Target, the sHSP domain of the putative 57 kDa heat shock protein from Arabidopsis thaliana: VNGPKGFTEFKYLEETHDLFVRLDFPGIQKESVIILLEPSKKAVIVTGEAPKESKHDSSHRKYGTATGLICDCCEISNIQCFVGDGVVRLILSKQKINLRVPIFCSCKIT

Starting design, a 69-residue minibinder: SYLAIMIRFFKLIERMLAARSEREFEEARREFRELLRRNPKFREPMEHLLRMVEGKGPGDPFEFHRHFH

Predicted starting complex, target first:
Amino acid sequence: VNGPKGFTEFKYLEETHDLFVRLDFPGIQKESVIILLEPSKKAVIVTGEAPKESKHDSSHRKYGTATGLICDCCEISNIQCFVGDGVVRLILSKQKINLRVPIFCSCKIT
Amino acid sequence: SYLAIMIRFFKLIERMLAARSEREFEEARREFRELLRRNPKFREPMEHLLRMVEGKGPGDPFEFHRHFH
């Protein structure tokens, strides 16, 4: 049985055109965070674990999120990850992969 | 395309997590492994996800969500 889900935020950073992702993963151990870019370079997989903190906790907690792009014009070119206080924050940079498509990609958080 | 294959993997993960019986879980797992066999470039990320779903700890739940733009 899981408790309530944490706050999650996805948005487009206007200054850099990067995608910002915030994941509330209460208790997550920084050392357990794994970030993988899958072969299409469209999605980033983030996982991590939180140990039992009390003898009364029923289980370890494991978290995962897959996030990224669904458009055909861009791929993820860089991933920055910051972990602290039970929050994983990602900054995803993107680049165009098809020069014959319109020059603007408006992928945004929805 | 790789995008479509990726989405199929994630949908199968979600099916495994939403399974209401062992039979439903095993069917989704079998489809996942067959898709992986056919698409070996995805092995590292997708085997990692599968390990998280299979829960190698004592009944540890895995909370998984996806969000795309």

The site has two parts. The binder's only strand pairs, backbone to backbone, with target residues K62 to G68. Alongside it, binder helices 1 and 3 cover a largely nonpolar patch that includes target I34, L36, A43 and I45.

All structures and binding outcomes here come from computation, not experiment. Each variant is built on and compared with the reference, the best design so far. Swaps always refer to binder residues.

## Variant 1

What happens with M52H + F64N, in helix 3 and the strand?

Result: Predicted binding is far weaker. In the reference, binder M52 rests on target T47 and K62, and binder F64 covers target G64 to A66. The variant cannot be placed reliably, so its contacts are unknown. Making two nonpolar side chains polar is a plausible cause.

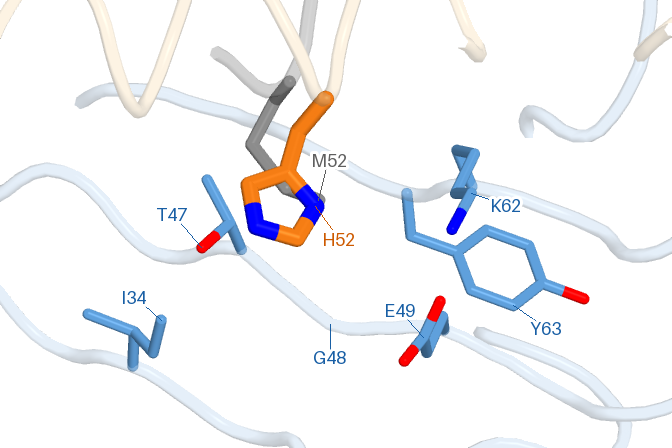
M52H near target T47, K62 and Y63, with the old side chain gray, the new one orange and target residues blue. These views use one predicted model apiece and draw its polar contacts as dashes; some don't hold up in repeat predictions, and the text doesn't count them.

## Variant 2

How does P45I + P61E, replacing prolines in helix 3 and the strand, affect binding?

Result: The pair is predicted to strengthen binding and becomes the reference. Binder I45 keeps the proline's contacts with target L36 and E38 and also reaches target I45. Binder E61 extends the backbone pairing to target H60. Fuller nonpolar packing and a backbone NH, which proline lacks, could each contribute.

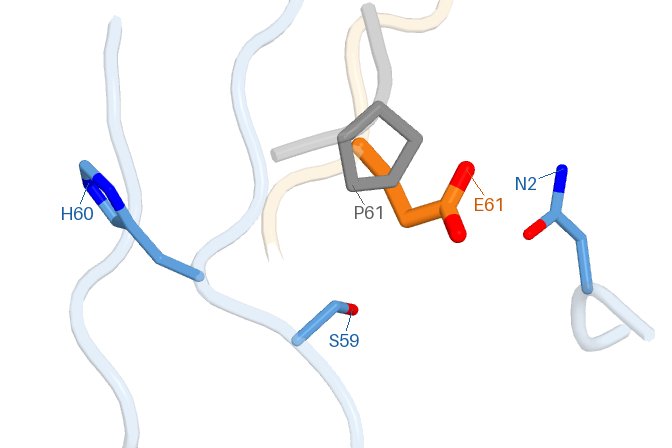
P61E beside target N2, S59 and H60.

## Variant 3

What follows from M6W + F62Y, which enlarges side chains in helix 1 and the strand?

Result: This is a poorer predicted binder. Binder W6 adds target I45 to the methionine's contacts, but binder Y62 holds only target K62, losing Y63 and G64. The added hydroxyl may fit badly against the target strand, though the bulky tryptophan could also matter.

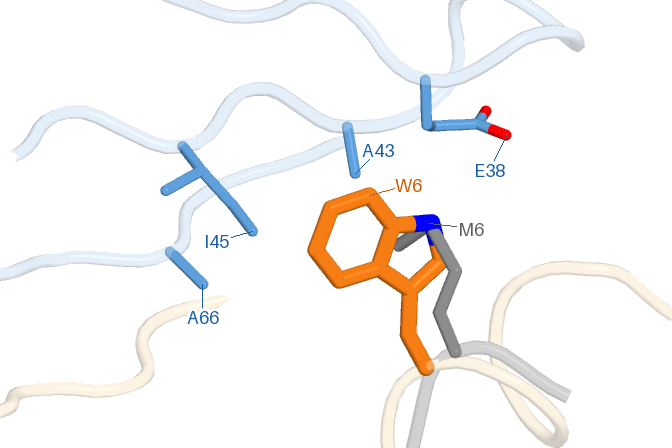
M6W among target E38, A43, I45 and A66.

## Variant 4

How does the design respond to I45N + L49R + F64I, in helix 3 and the strand?

Result: The modelled interaction gets much weaker, and no dependable bound arrangement emerges. Binder I45 and L49 both touch target I45 in the reference, so an amide and a charge probably suit this greasy patch poorly. F64I also removes a ring that lies over target G64 and A66.

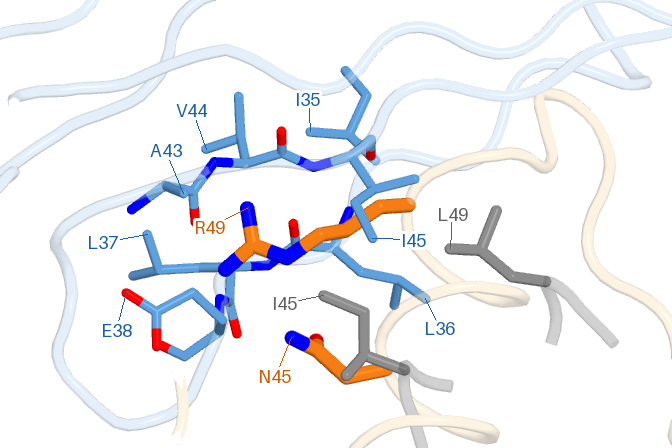
I45N + L49R overlaid on the reference pose, near target L36, E38 and I45.

## Variant 5

What does Y2S + L49F do, removing a ring from helix 1 and adding one to helix 3?

Result: It is predicted to weaken binding greatly. Binder S2 trades packing on target S40 for hydrogen bonds to target E38 and S40, while binder F49 keeps target I45 and adds T47. Elsewhere, backbone hydrogen bonds appear and some packing disappears. These mixed changes do not explain so large a drop.

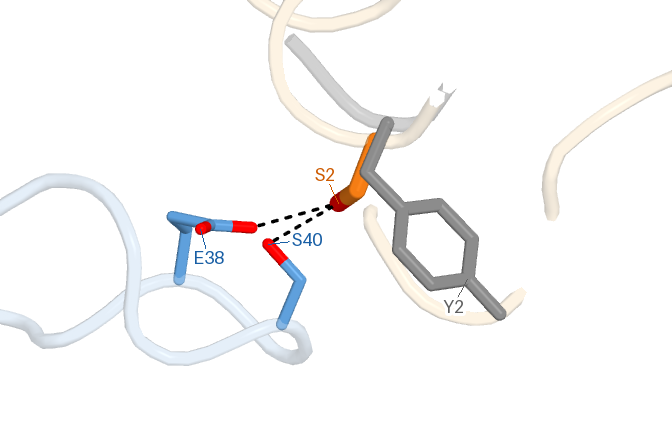
Y2S next to target E38 and S40.

## Variant 6

What is the effect of D60E + E61N + F68Y, around the two ends of the strand?

Result: Predicted binding is weaker. Binder E60 gains a salt bridge to target K62, but binder N61 loses the backbone pairing with target H60 while hydrogen bonding to S59. Binder Y68 lacks the phenylalanine's contacts with target A66 and T67. Fraying at both ends may outweigh the new polar bonds.

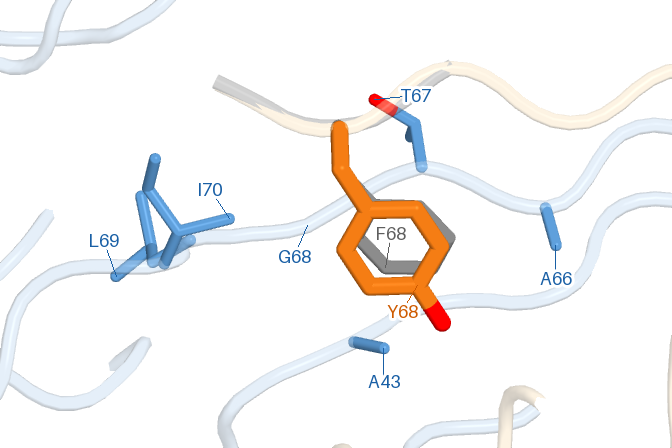
F68Y with target A43, A66, T67, G68 and I70.

## Variant 7

How does K41E + I45P + H48K, all in helix 3, compare?

Result: It is a much poorer predicted binder. Returning to proline gives up the contact with target I45. Binder H48 touches target I34, L36 and T47 and hydrogen bonds to T47, whereas lysine keeps only L36. Binder E41 merely grazes target P39. The helix seems to lose its grip at several points.

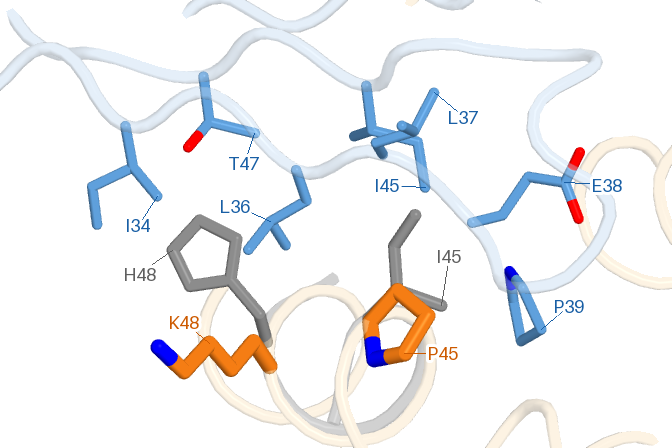
I45P + H48K facing target I34, L36, I45 and T47.

## Variant 8

What comes of M6L + D60S + F62E, in helix 1, the loop before the strand, and the strand itself?

Result: The set is predicted to be strongly deleterious. Binder L6 only brushes the surface near target A43, where methionine packs, and binder S60 loses touch with target H60. Binder E62 keeps target K62 but leaves Y63 and G64, probably because a carboxylate cannot stand in for a flat ring.

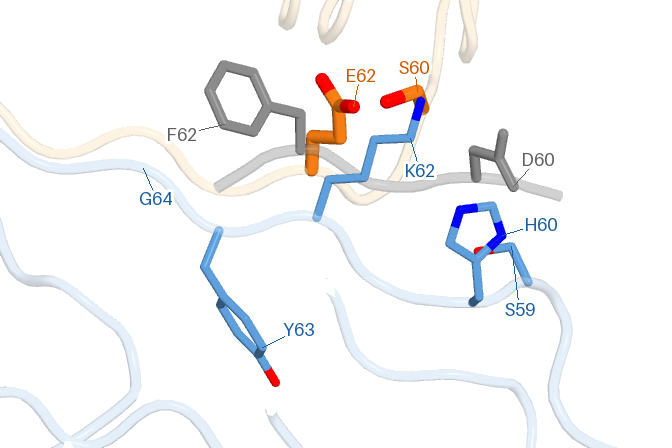
F62E + D60S alongside target H60, K62, Y63 and G64.

## Variant 9

What happens with R66Y + H69Q, in the strand and at the binder's C-terminus?

Result: The modelled interaction gets stronger, and both swaps join the reference. Binder Y66 settles on target A66, which arginine hardly reaches. Binder Q69 loosens the histidine's packing on target F10 and L19 and loses its backbone pairing with G68. Better cover of the alanine may outweigh those losses, but neither swap is tested alone.

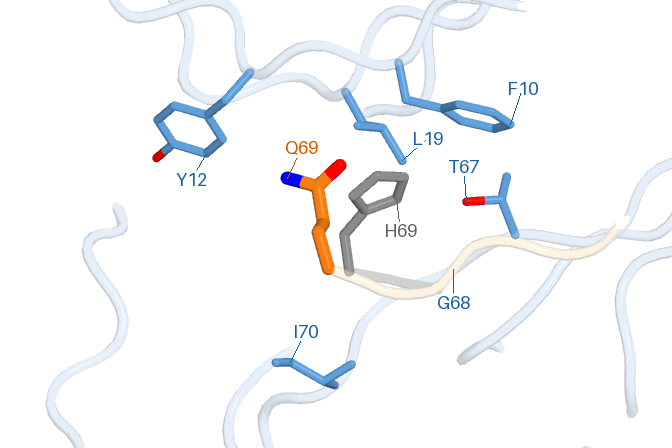
H69Q near target F10, L19, G68 and I70.

## Variant 10

Does adding negative charge through K41E + G59D, in helix 3 and the following loop, matter?

Result: The pair is predicted to be neutral and is not kept. Binder E41 sits more firmly on target P39 than lysine does. Binder D59 forms a salt bridge with target K52 and a backbone bond with target H60, while binder D60 loses its own bond to H60. Exposed salt bridges often add little because water competes for the charges.

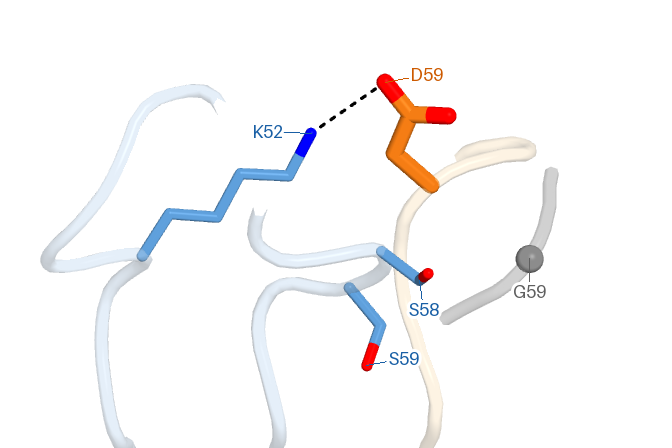
G59D beside target K52, S58 and S59.

## Variant 11

How do the smaller side chains of I45V + Y66E + F68A fare, in helix 3, the strand and the tail?

Result: Predicted binding is much weaker. Binder V45 keeps the isoleucine's partners, but binder E66 scarcely meets target A66. Binder A68 gives up the ring's packing on target A43 and A66 to G68, making only a backbone hydrogen bond to target T110. Loss of the aromatic rings is the likeliest explanation.

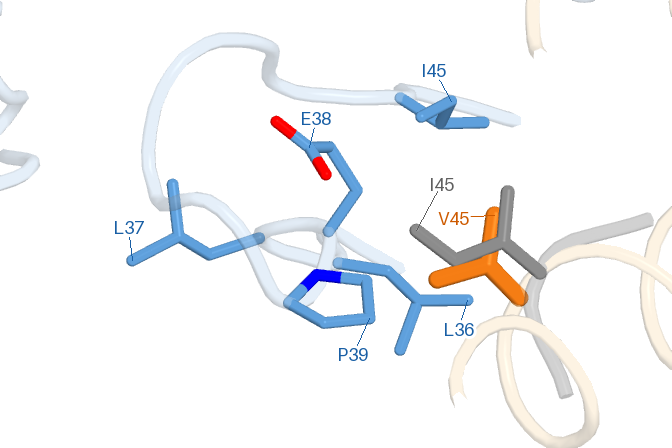
I45V against target L36, E38 and I45.

## Variant 12

What does F62M + F64Y, on one face of the strand, change?

Result: It is predicted to weaken binding sharply. Binder M62 retains target K62 but loses Y63 and G64. Binder Y64 still lies on target G64, while binder F68 slips off target A66. Nonpolar character alone may be insufficient at binder position 62, although the new hydroxyl at 64 could share the blame.

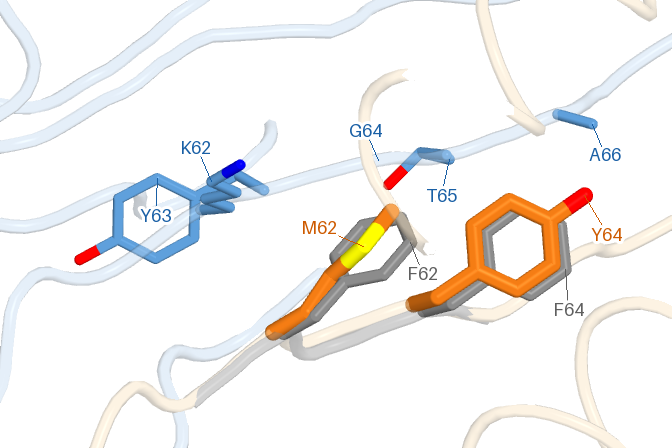
F62M + F64Y along target K62 to A66.

## Variant 13

What is the outcome of R23K + H65N, in helix 2 and the strand?

Result: Predicted binding is about the same, and the reference stays. Neither side chain at binder position 23 makes lasting contact with the target. Binder N65 preserves the pairing with target G64 and A66, which uses backbone atoms and so presumably tolerates this swap.

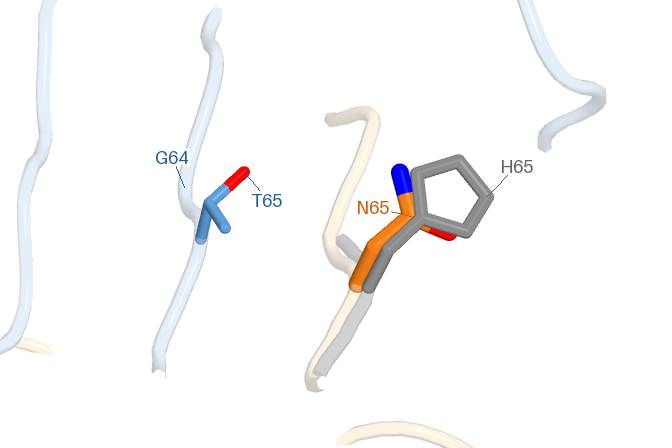
H65N next to target G64 and T65.

## Variant 14

How does K41V + G55Y, at opposite ends of helix 3, perform?

Result: The modelled interaction is essentially unchanged, so neither swap is carried forward. Binder V41 lies more closely on target P39. Binder Y55 makes the same backbone hydrogen bond to target K62 as glycine, and its ring finds no new partner, which may be why it adds nothing evident.

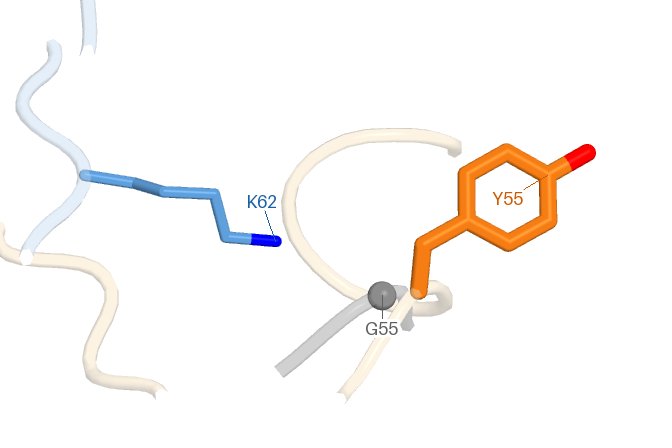
G55Y beside target K62.

## Variant 15

What follows from L3Y + F62Y + Y66P, in helix 1 and the strand?

Result: This is a far poorer predicted binder. Binder Y3 keeps the leucine's contact with target I70, but binder Y62 again loses target Y63 and G64. Binder P66 only skims target A66, and neighbouring binder H65 loses its backbone pairing with that alanine. Proline's constrained backbone probably distorts the strand.

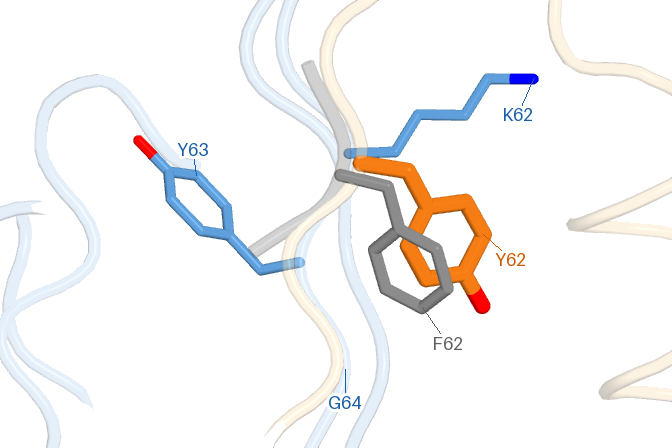
F62Y with target K62, Y63 and G64.

## Variant 16

What does M6H + H67Y do, in helix 1 and at the strand's end?

Result: The pair is predicted to be deleterious. Binder Y67 keeps the histidine's contacts and adds target T8 and T65. Binder H6 holds target E38 but loses A43. A polar ring may be a poor substitute for flexible, nonpolar methionine, though the two effects cannot be separated.

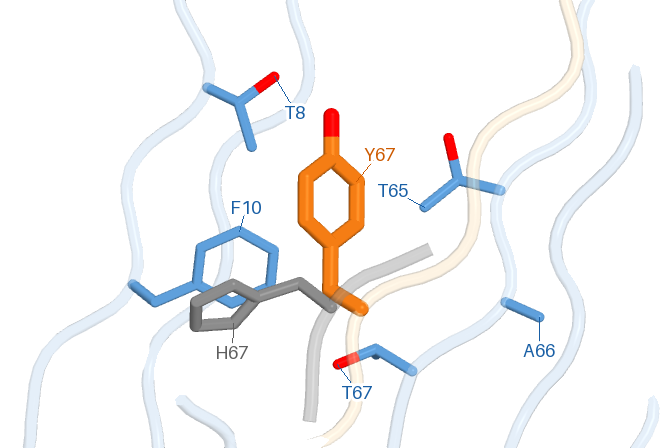
H67Y among target T8, F10, T65 and T67.

## Variant 17

How does L3K + E22R + K41E, with a charge change in each helix, affect binding?

Result: Predicted binding is stronger, and this variant becomes the reference. Binder K3 touches target I70 more lightly than leucine does, binder position 22 stays off the interface, and binder E41 rests on target P39. In helix 1, Y2 leaves target S40 and hydrogen bonds to the backbone of target L69, while binder M6 reaches target I45. That rearrangement may help, but no single swap can be credited.

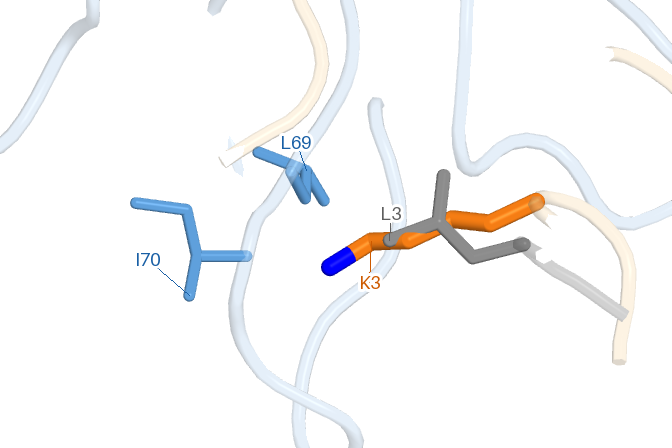
L3K near target L69 and I70.

## The resulting design

Variant 17 is the best overall and a far better predicted binder than the start. It carries L3K + E22R + K41E + P45I + P61E + R66Y + H69Q.

Final sequence: SYKAIMIRFFKLIERMLAARSRREFEEARREFRELLRRNPEFREIMEHLLRMVEGKGPGDEFEFHYHFQ

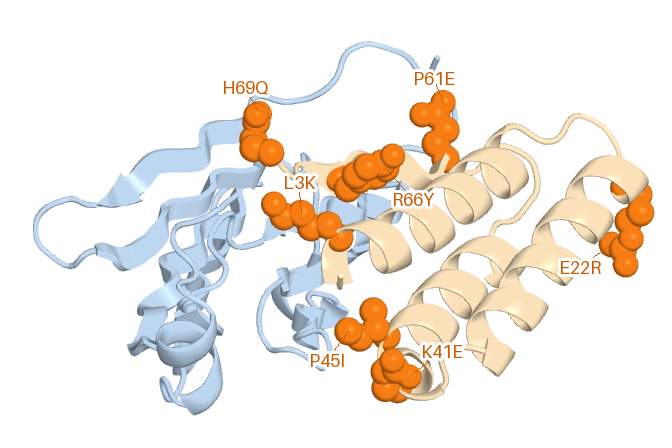
The whole final complex, with the target pale blue, the binder pale orange and side chains that differ from the start as orange spheres.

## What this target wants

The predictions favor a binder strand with unbroken backbone pairing from target H60 to A66 and aromatic side chains laid over the target. The favored set is binder F62, F64, Y66 and F68, with E61 extending the pairing. Binder position 62 gives the most consistent evidence: tyrosine, glutamate and methionine all lose target Y63 and G64, and all occur only in poorer predicted binders.

On the helices, the predictions favor nonpolar binder M6, I45 and L49 over the patch around target I45, with binder M52 and a hydrogen-bonding H48 at target T47. Binder positions 23, 41, 55 and 65 appear more tolerant, and the best design carries charges at 3, 22 and 41, at the rim or away from the interface.

The predictions argue against proline in the strand, polar or charged groups on the nonpolar patch, and trimming the strand and tail phenylalanines or converting them to tyrosine. Extra hydrogen bonds and salt bridges do not reliably strengthen predicted binding. Because every variant combines swaps, each preference at a single position remains an inference.